Researcher: The target is an HPr family phosphocarrier protein from Salipaludibacillus: MKLSKDIQLNEPFNMSKVLKLVQLCSTFSSDIYIHKNMTAYNSKCVLGTANIIISMKENDHFFISADGSDAKEALDQVGAFFEKTGAESPVKV

The starting design is this 91-residue minibinder: SNLMKFVSRIIRKLGKVMPNPPPEVDKHFYKLAEILEEHEEEDVDDSEIFVLAVEALENGAEAMIELAEENGREDIAEQTKEVLEEIEAAN

Co-folded model of the target and the binder:
């Protein structure tokens, strides 16, 4: 089953957050891709995910897709990961 | 940290050259992620961690070069060799 979810990046990701994102995505059996500028990046791939995510700025928009038996859970958790890292307004970092 | 700045710079260069490498190549960058995660909290420039991170980057770049040469992509291989030289210079 293929699902997608729109994401707005609330704060820039550093390398540590990117690595945690890749690890989270790797726990799902679904194929998870980050889509920006008509290009799809494999979220289970460190090199591609780091390249696209580290270059993004606050309020950038993109979407993620998940295709597999756990696609719903994957999008829910990955979406929450992005919301959690930027949920609080003027925190630090 | 100086290590994280260096890693970010190298990863961006390699990711531009080969944005979606196959698992046989990307495993080296996943190893890098594991090395850096263990020291994330302290943000310490430990010489042992630096050596391990540089080795992982070197192994990843070498795997990229081998793949590019196997597929006849000399342009990719040359670009990656320039980055590998930069990684090696950081010893």
């Amino acid at each position: 089953m293929k699902l997608s979810k729109d994401i707005q990046l609330n704060e820039p990701f550093n390398m540590s957050k990117v690595l945690k994102l890749v690890q989270l995505c790797s726990t799902f059996s679904s194929d998870i891709y980050i889509h920006k500028n008509m290009t799809a990046y494999n979220s289970k791939c460190v090199l591609g995910t780091a390249n696209i995510i580290i270059s993004m700025k606050e309020n950038d928009h993109f979407f993620i897709s998940a295709d597999g038996s756990d696609a719903k859970e994957a999008l829910d958790q990955v979406g929450a990961f992005f919301e959690k890292t930027g949920a609080e307004s003027p925190v630090k970092v | 940290s100086n290590l994280m700045k260096f890693v970010s710079r190298i990863i961006r260069k390699l990711g531009k050259v080969m944005p979606n490498p196959p698992p046989e190549v990307d495993k080296h960058f996943y190893k890098l992620a594991e090395i850096l995660e263990e020291h994330e909290e302290e943000d310490v420039d430990d010489s042992e961690i630096f050596v391990l991170a540089v080795e992982a980057l070197e192994n990843g770049a070498e795997a990229m070069i081998e793949l590019a040469e196997e597929n006849g992509r000399e342009d990719i291989a040359e670009q990656t060799k320039e980055v590998l030289e930069e990684i090696e210079a950081a010893n």

How does it sit?

Modeller: Its first two helices and their connecting loop lie against target Met15, Leu19 and Cys45 through Gly48. Binder Asp26 hydrogen-bonds to the backbone of target Val46 and Leu47, while binder Glu40 reaches target Ser16 and Lys20. All structures, and all verdicts on whether binding rises, falls or holds, are computed rather than measured.

Researcher: What about Phe29Leu with Glu37Asp, both in the binder's second helix? Phe29 rests on target Val46 and Leu47, and Glu37 grazes target Gln23.

Modeller: The mutant ranks worse than the starting design. It has no reliable pose, so neither edit can be singled out.

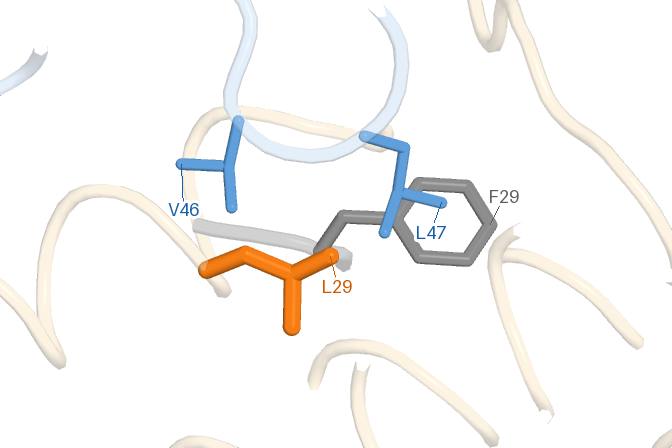
Phe29Leu near target Val46 and Leu47, with the old side chain gray, the new one orange and target residues blue. These views use one predicted model apiece and draw its polar contacts as dashes; the text goes by what most predictions agree on, which may be fewer bonds.

Researcher: Suppose Glu37Asp comes with Gly15Ala instead. Gly15, in the first helix, only brushes target Leu47 and Asn51.

Modeller: That pair is predicted to be advantageous, and both edits carry forward. Ala15 packs against those residues, while Asp37 touches target Leu19, hydrogen-bonds to Ser16 and forms a salt bridge with Lys20. The added methyl may fill a gap and the shorter acid may sit better, but their shares are unknown.

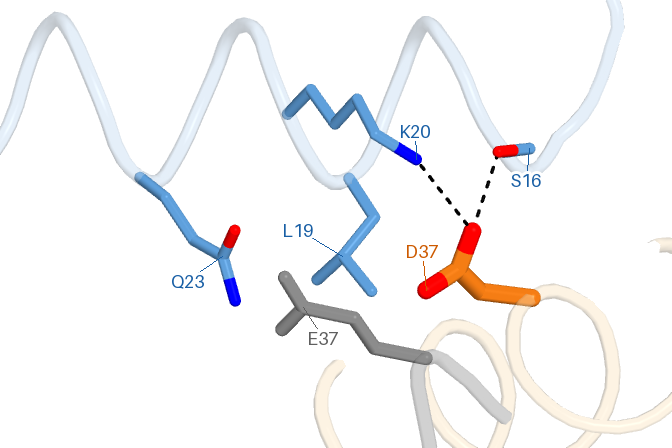
Glu37Asp with target Ser16, Leu19, Lys20 and Gln23.

Researcher: And Asp26Ile? Besides its hydrogen bonds, this second-helix aspartate lies against target Cys45 and Val46.

Modeller: It scores far below the best design so far, with no dependable pose. Isoleucine's side chain cannot accept hydrogen bonds from the target backbone, so an anchor is probably lost.

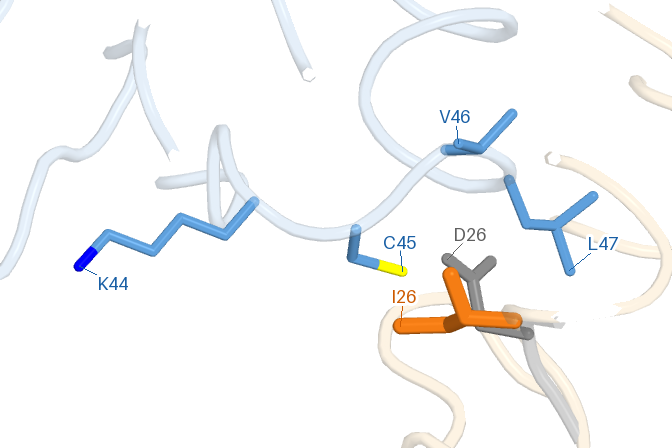
Asp26Ile laid onto the earlier design's pose, beside target Lys44, Cys45, Val46 and Leu47.

Researcher: How does Phe29Tyr fare, at the ring covering target Val46 and Leu47?

Modeller: It is predicted to be tolerated, ranking about level, and is not kept. Tyrosine covers the same residues, and its hydroxyl apparently adds little.

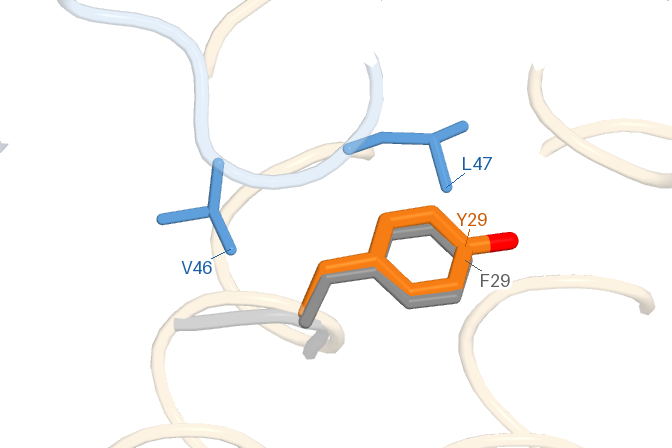
Phe29Tyr against target Val46 and Leu47.

Researcher: Ser8, in the first helix, hardly reaches target Ile54. What does Ser8Ile do?

Modeller: This mutant ranks better and becomes the best design so far. Ile8 settles against target Ile54, probably burying hydrophobic surface that the small, polar serine left open.

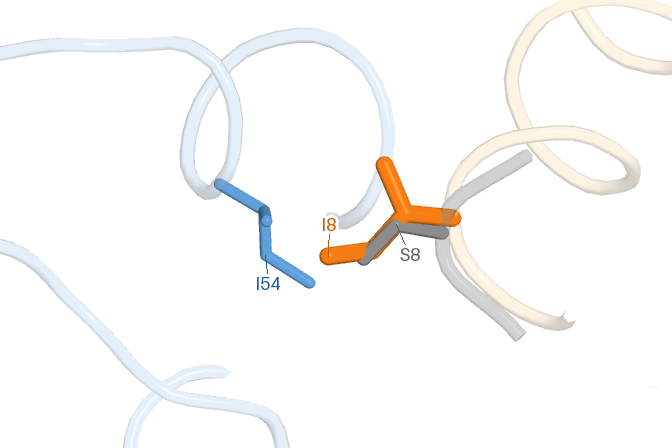
Ser8Ile beside target Ile54.

Researcher: Take Pro21Met with Met64Ile. Pro21, in the loop, sits on target Cys45 and Leu47, and Met64, in the third helix, now just skims Leu47.

Modeller: Together they are predicted to be severely damaging, and no trustworthy pose emerges. Losing proline's rigidity might loosen the loop, though the edit at 64 could also be responsible.

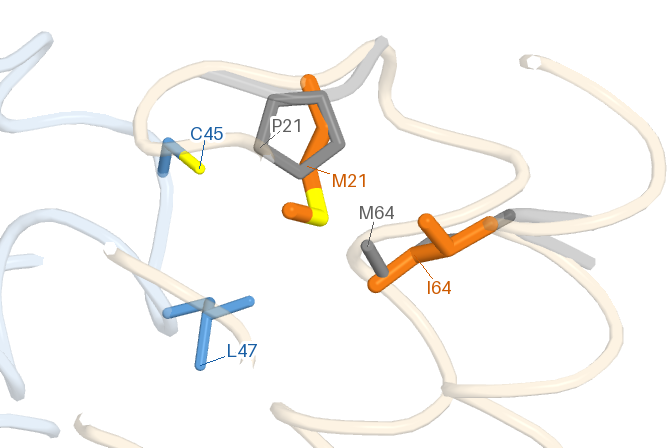
Pro21Met and Met64Ile, with target Cys45 and Leu47.

Researcher: What of Ile49Ser, at a third-helix position with no lasting target contact?

Modeller: The ranking is essentially unchanged, and Ile49 stays. Serine makes no lasting contact either.

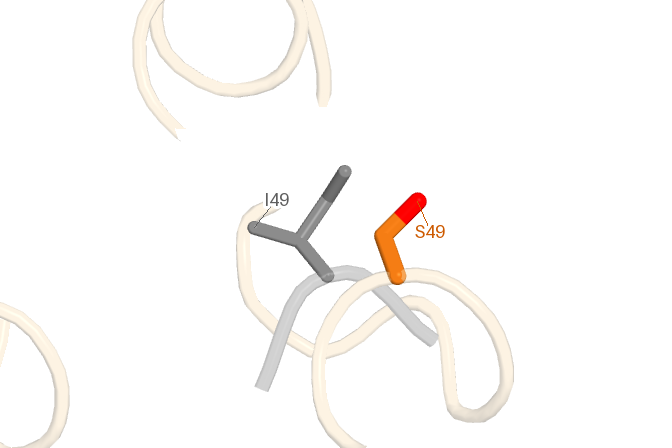
Ile49Ser, with no target residue close enough to draw.

Researcher: Consider Ile11Leu with Pro19Leu. Ile11, in the first helix, touches target Met15, Leu47, Ala50 and Asn51. Pro19, in the loop, leans on target Tyr41 and has a backbone hydrogen bond with Gly48.

Modeller: The mutant scores below the best design so far. Leu11 retains only target Leu47, Leu19 keeps Tyr41 but loses the hydrogen bond, and binder Glu40 leaves target Asn14. Different branching at 11 or a changed loop shape could each explain it.

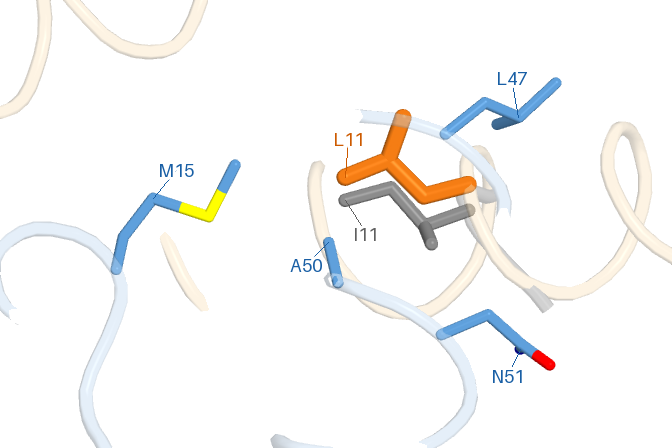
Ile11Leu with target Met15, Leu47, Ala50 and Asn51.

Researcher: And Phe29Leu alone, replacing the ring on target Val46 and Leu47?

Modeller: It ranks far worse. Leucine still touches both, so the contacts don't explain the drop. Since tyrosine is tolerated, a broad aromatic face may be what fits here.

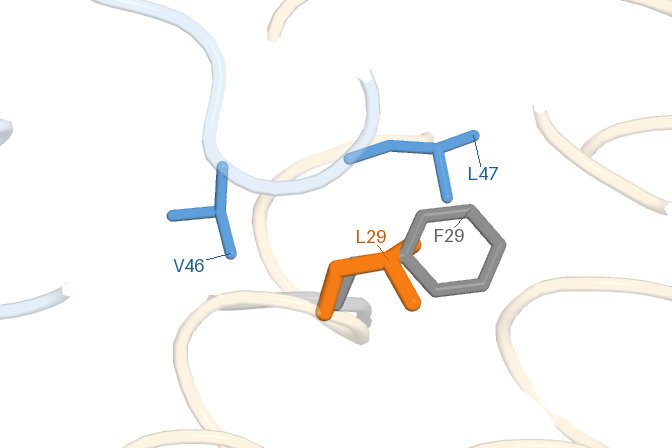
Phe29Leu against target Val46 and Leu47.

Researcher: What if Ala15Gly and Asp37Glu restore the original residues? Ala15 contacts target Leu47 and Asn51, while Asp37 lies against Ser16 and Leu19, hydrogen-bonding to the serine.

Modeller: The reversal is predicted to be damaging. Gly15 scarcely reaches its partners, and Glu37 keeps the packing without the hydrogen bond. Binder Ile11 also loses target Asn51, although binder Glu34 gains target Leu19. This supports Ala15 and Asp37 as a pair.

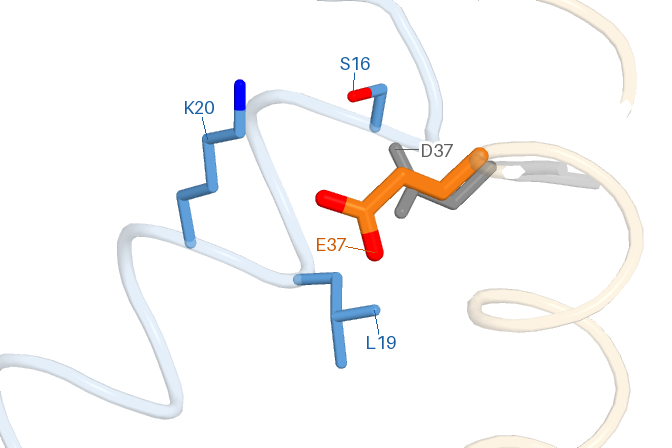
Asp37Glu with target Ser16, Leu19 and Lys20.

Researcher: How about Met18Leu with Ala33Met? Met18, in the loop, grazes target Leu47, and Ala33, in the second helix, touches target Leu19.

Modeller: The mutant scores about level and is not adopted. Leu18 remains peripheral, while Met33 spans target Met15, Val18 and Leu19, and binder Arg12 gains target Ile54. However, binder Leu36 loses target Met15 and binder Asp37 loses target Ser16, hydrogen bond included, so gains and losses may cancel.

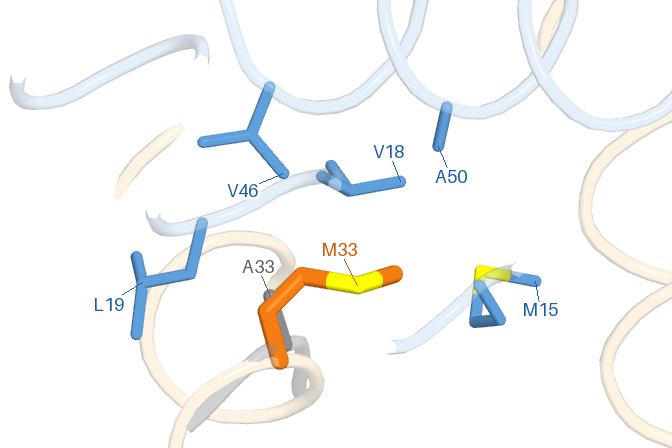
Ala33Met among target Met15, Val18, Leu19, Val46 and Ala50.

Researcher: Then Ala33Leu with Glu41Asp? Ala33 still meets target Leu19, and Glu41, in a loop, brushes target Ser16.

Modeller: This one scores above the best design so far, and both edits are kept. Leu33 nestles among target Met15, Val18, Leu19 and Val46. Asp41 has no stable contact, and binder Glu40 leaves target Asn14. Leucine plausibly fills the hydrophobic patch without dislodging binder Asp37, though its effect is not isolated.

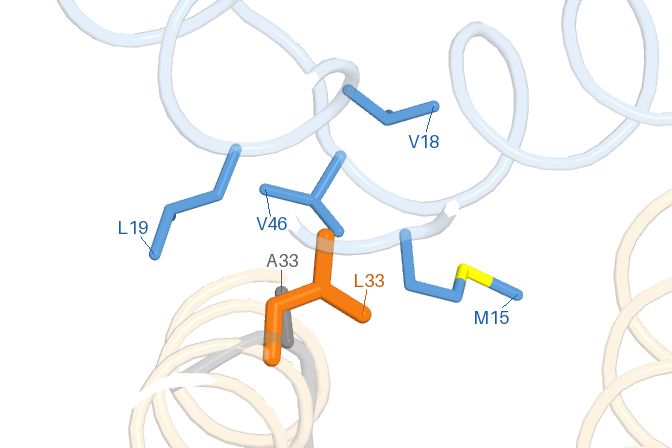
Ala33Leu among target Met15, Val18, Leu19 and Val46.

Researcher: Pro23, early in the second helix, has no persistent target contact. What does Pro23Lys give?

Modeller: It is predicted to be tolerated, with no real gain, so proline remains. Lysine finds no steady partner on the target.

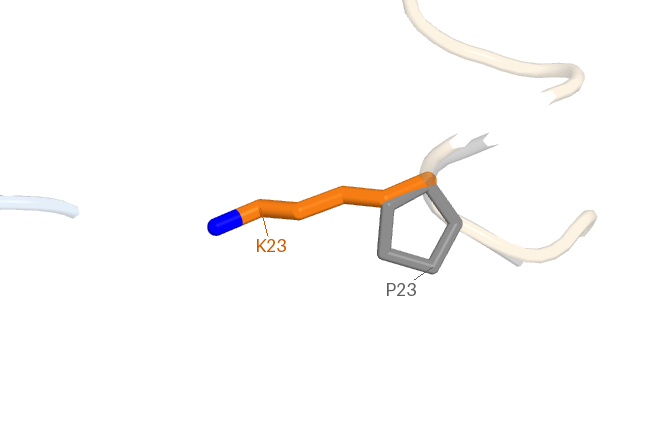
Pro23Lys, with no target residue near enough to show.

Researcher: And Phe29Leu with Leu57Val? Phe29 covers target Val46 and Leu47, whereas Leu57, in the third helix, doesn't steadily engage the target.

Modeller: That combination ranks worse. Leu29 keeps both partners and Val57 gains none, but binder Ile11 slips off target Leu47. Losing the ring is the likelier cause, given the drop with Phe29Leu alone.

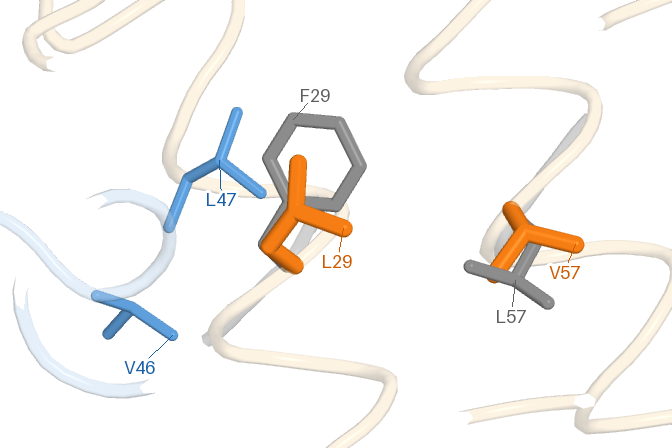
Phe29Leu and Leu57Val, with target Val46 and Leu47.

Researcher: What about Glu38Lys in the second helix with Phe50Leu in the third? Neither original residue has a regular target contact.

Modeller: The mutant ranks much the same and is set aside. The replacements also stay clear of the target. Binder Ile11 loses target Leu47 and binder Asp37 loses its salt bridge to target Lys20, so neither contact seems indispensable.

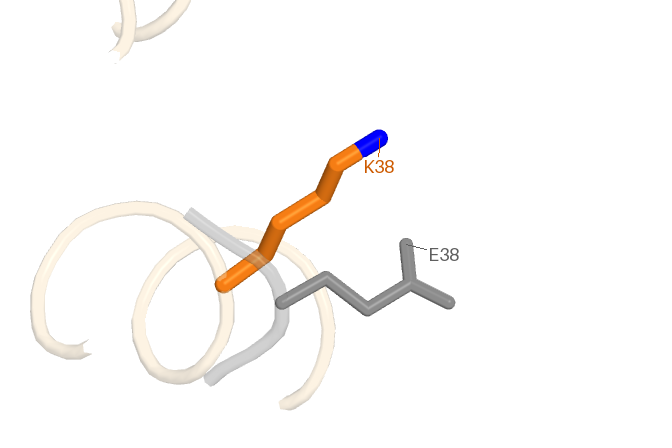
Glu38Lys, with no target residue within drawing range.

Researcher: Take Pro21Ile with Glu62Tyr. Pro21 rests on target Cys45 and Leu47, while Glu62, in the third helix, has no steady target partner.

Modeller: These edits are predicted to be damaging. Ile21 keeps target Leu47 but loses Cys45, Tyr62 makes no lasting contact, and binder Met64 gains target Leu47. Proline may suit this loop best, although neither replacement for it appears alone.

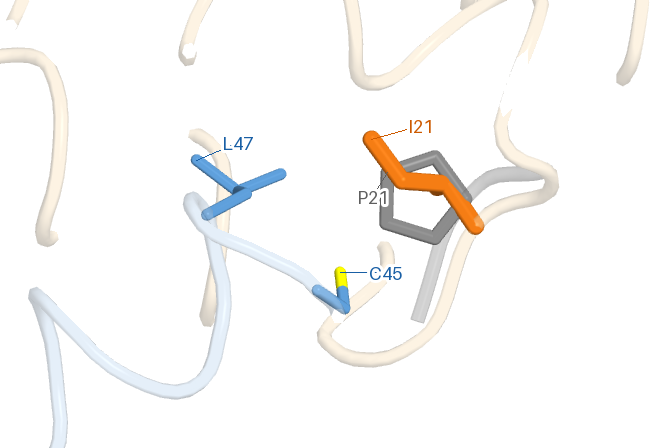
Pro21Ile with target Cys45 and Leu47.

Researcher: And Leu14Trp with Asp37Leu? Leu14, in the first helix, touches target Leu47. Asp37 lies on target Leu19, with its hydrogen bond to Ser16 and salt bridge to Lys20.

Modeller: The mutant falls far below the best design so far in score. Trp14 still meets target Leu47, but binder Ala15 no longer does, perhaps through crowding. Leu37 lies against target Ser16 and Leu19 yet can make neither polar bond. Either edit could account for the loss.

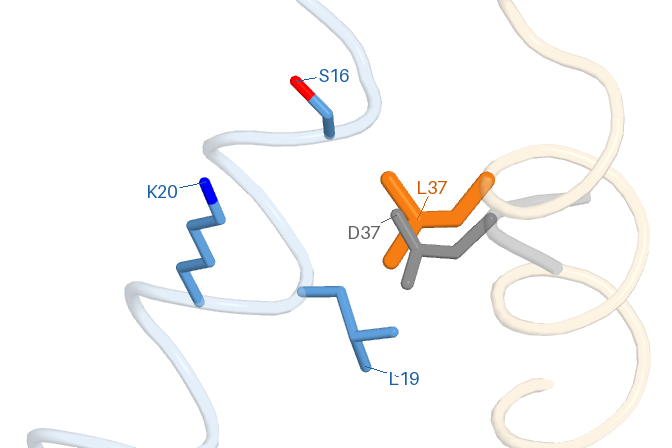
Asp37Leu with target Ser16, Leu19 and Lys20.

Researcher: With Leu33 now nearby, what does Phe29Leu alone do at its contact with target Val46 and Leu47?

Modeller: It ranks worse here too. The partners are unchanged, again suggesting that the ring's size or shape matters.

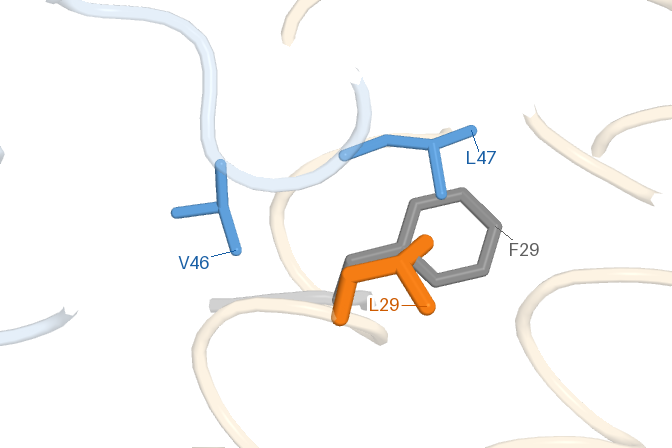
Phe29Leu beside target Val46 and Leu47.

Researcher: Which design is best overall?

Modeller: The one carrying Ser8Ile, Gly15Ala, Ala33Leu, Glu37Asp and Glu41Asp. It ranks far better than the start, with a confidently predicted interface.

Its sequence is: SNLMKFVIRIIRKLAKVMPNPPPEVDKHFYKLLEILDEHEDEDVDDSEIFVLAVEALENGAEAMIELAEENGREDIAEQTKEVLEEIEAAN

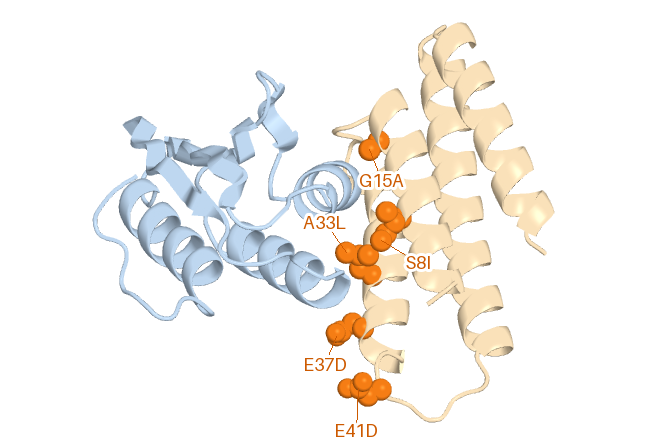
The whole final complex, with the target pale blue, the binder pale orange and side chains that differ from the start as orange spheres.

Researcher: What does this target want from a binder?

Modeller: The predictions favor close hydrophobic packing around target Val46 and Leu47, with an aromatic ring at binder position 29, supported by binder Ile11, Leu14, Ala15 and Pro21. They favor extending that packing with binder Ile8 on target Ile54 and, probably, binder Leu33 in the patch around target Met15, Val18 and Leu19.

They also favor short acids at the polar sites: binder Asp26 for the target backbone at Val46 and Leu47, and probably binder Asp37 for target Ser16 and Lys20. Edits solely at positions without steady contacts offer little. The clearest things to avoid are isoleucine at binder position 26 and leucine at 29. On the weaker evidence of paired edits, the predictions also discourage replacing binder Ile11, Pro19 or Pro21, enlarging Leu14, or making position 37 hydrophobic.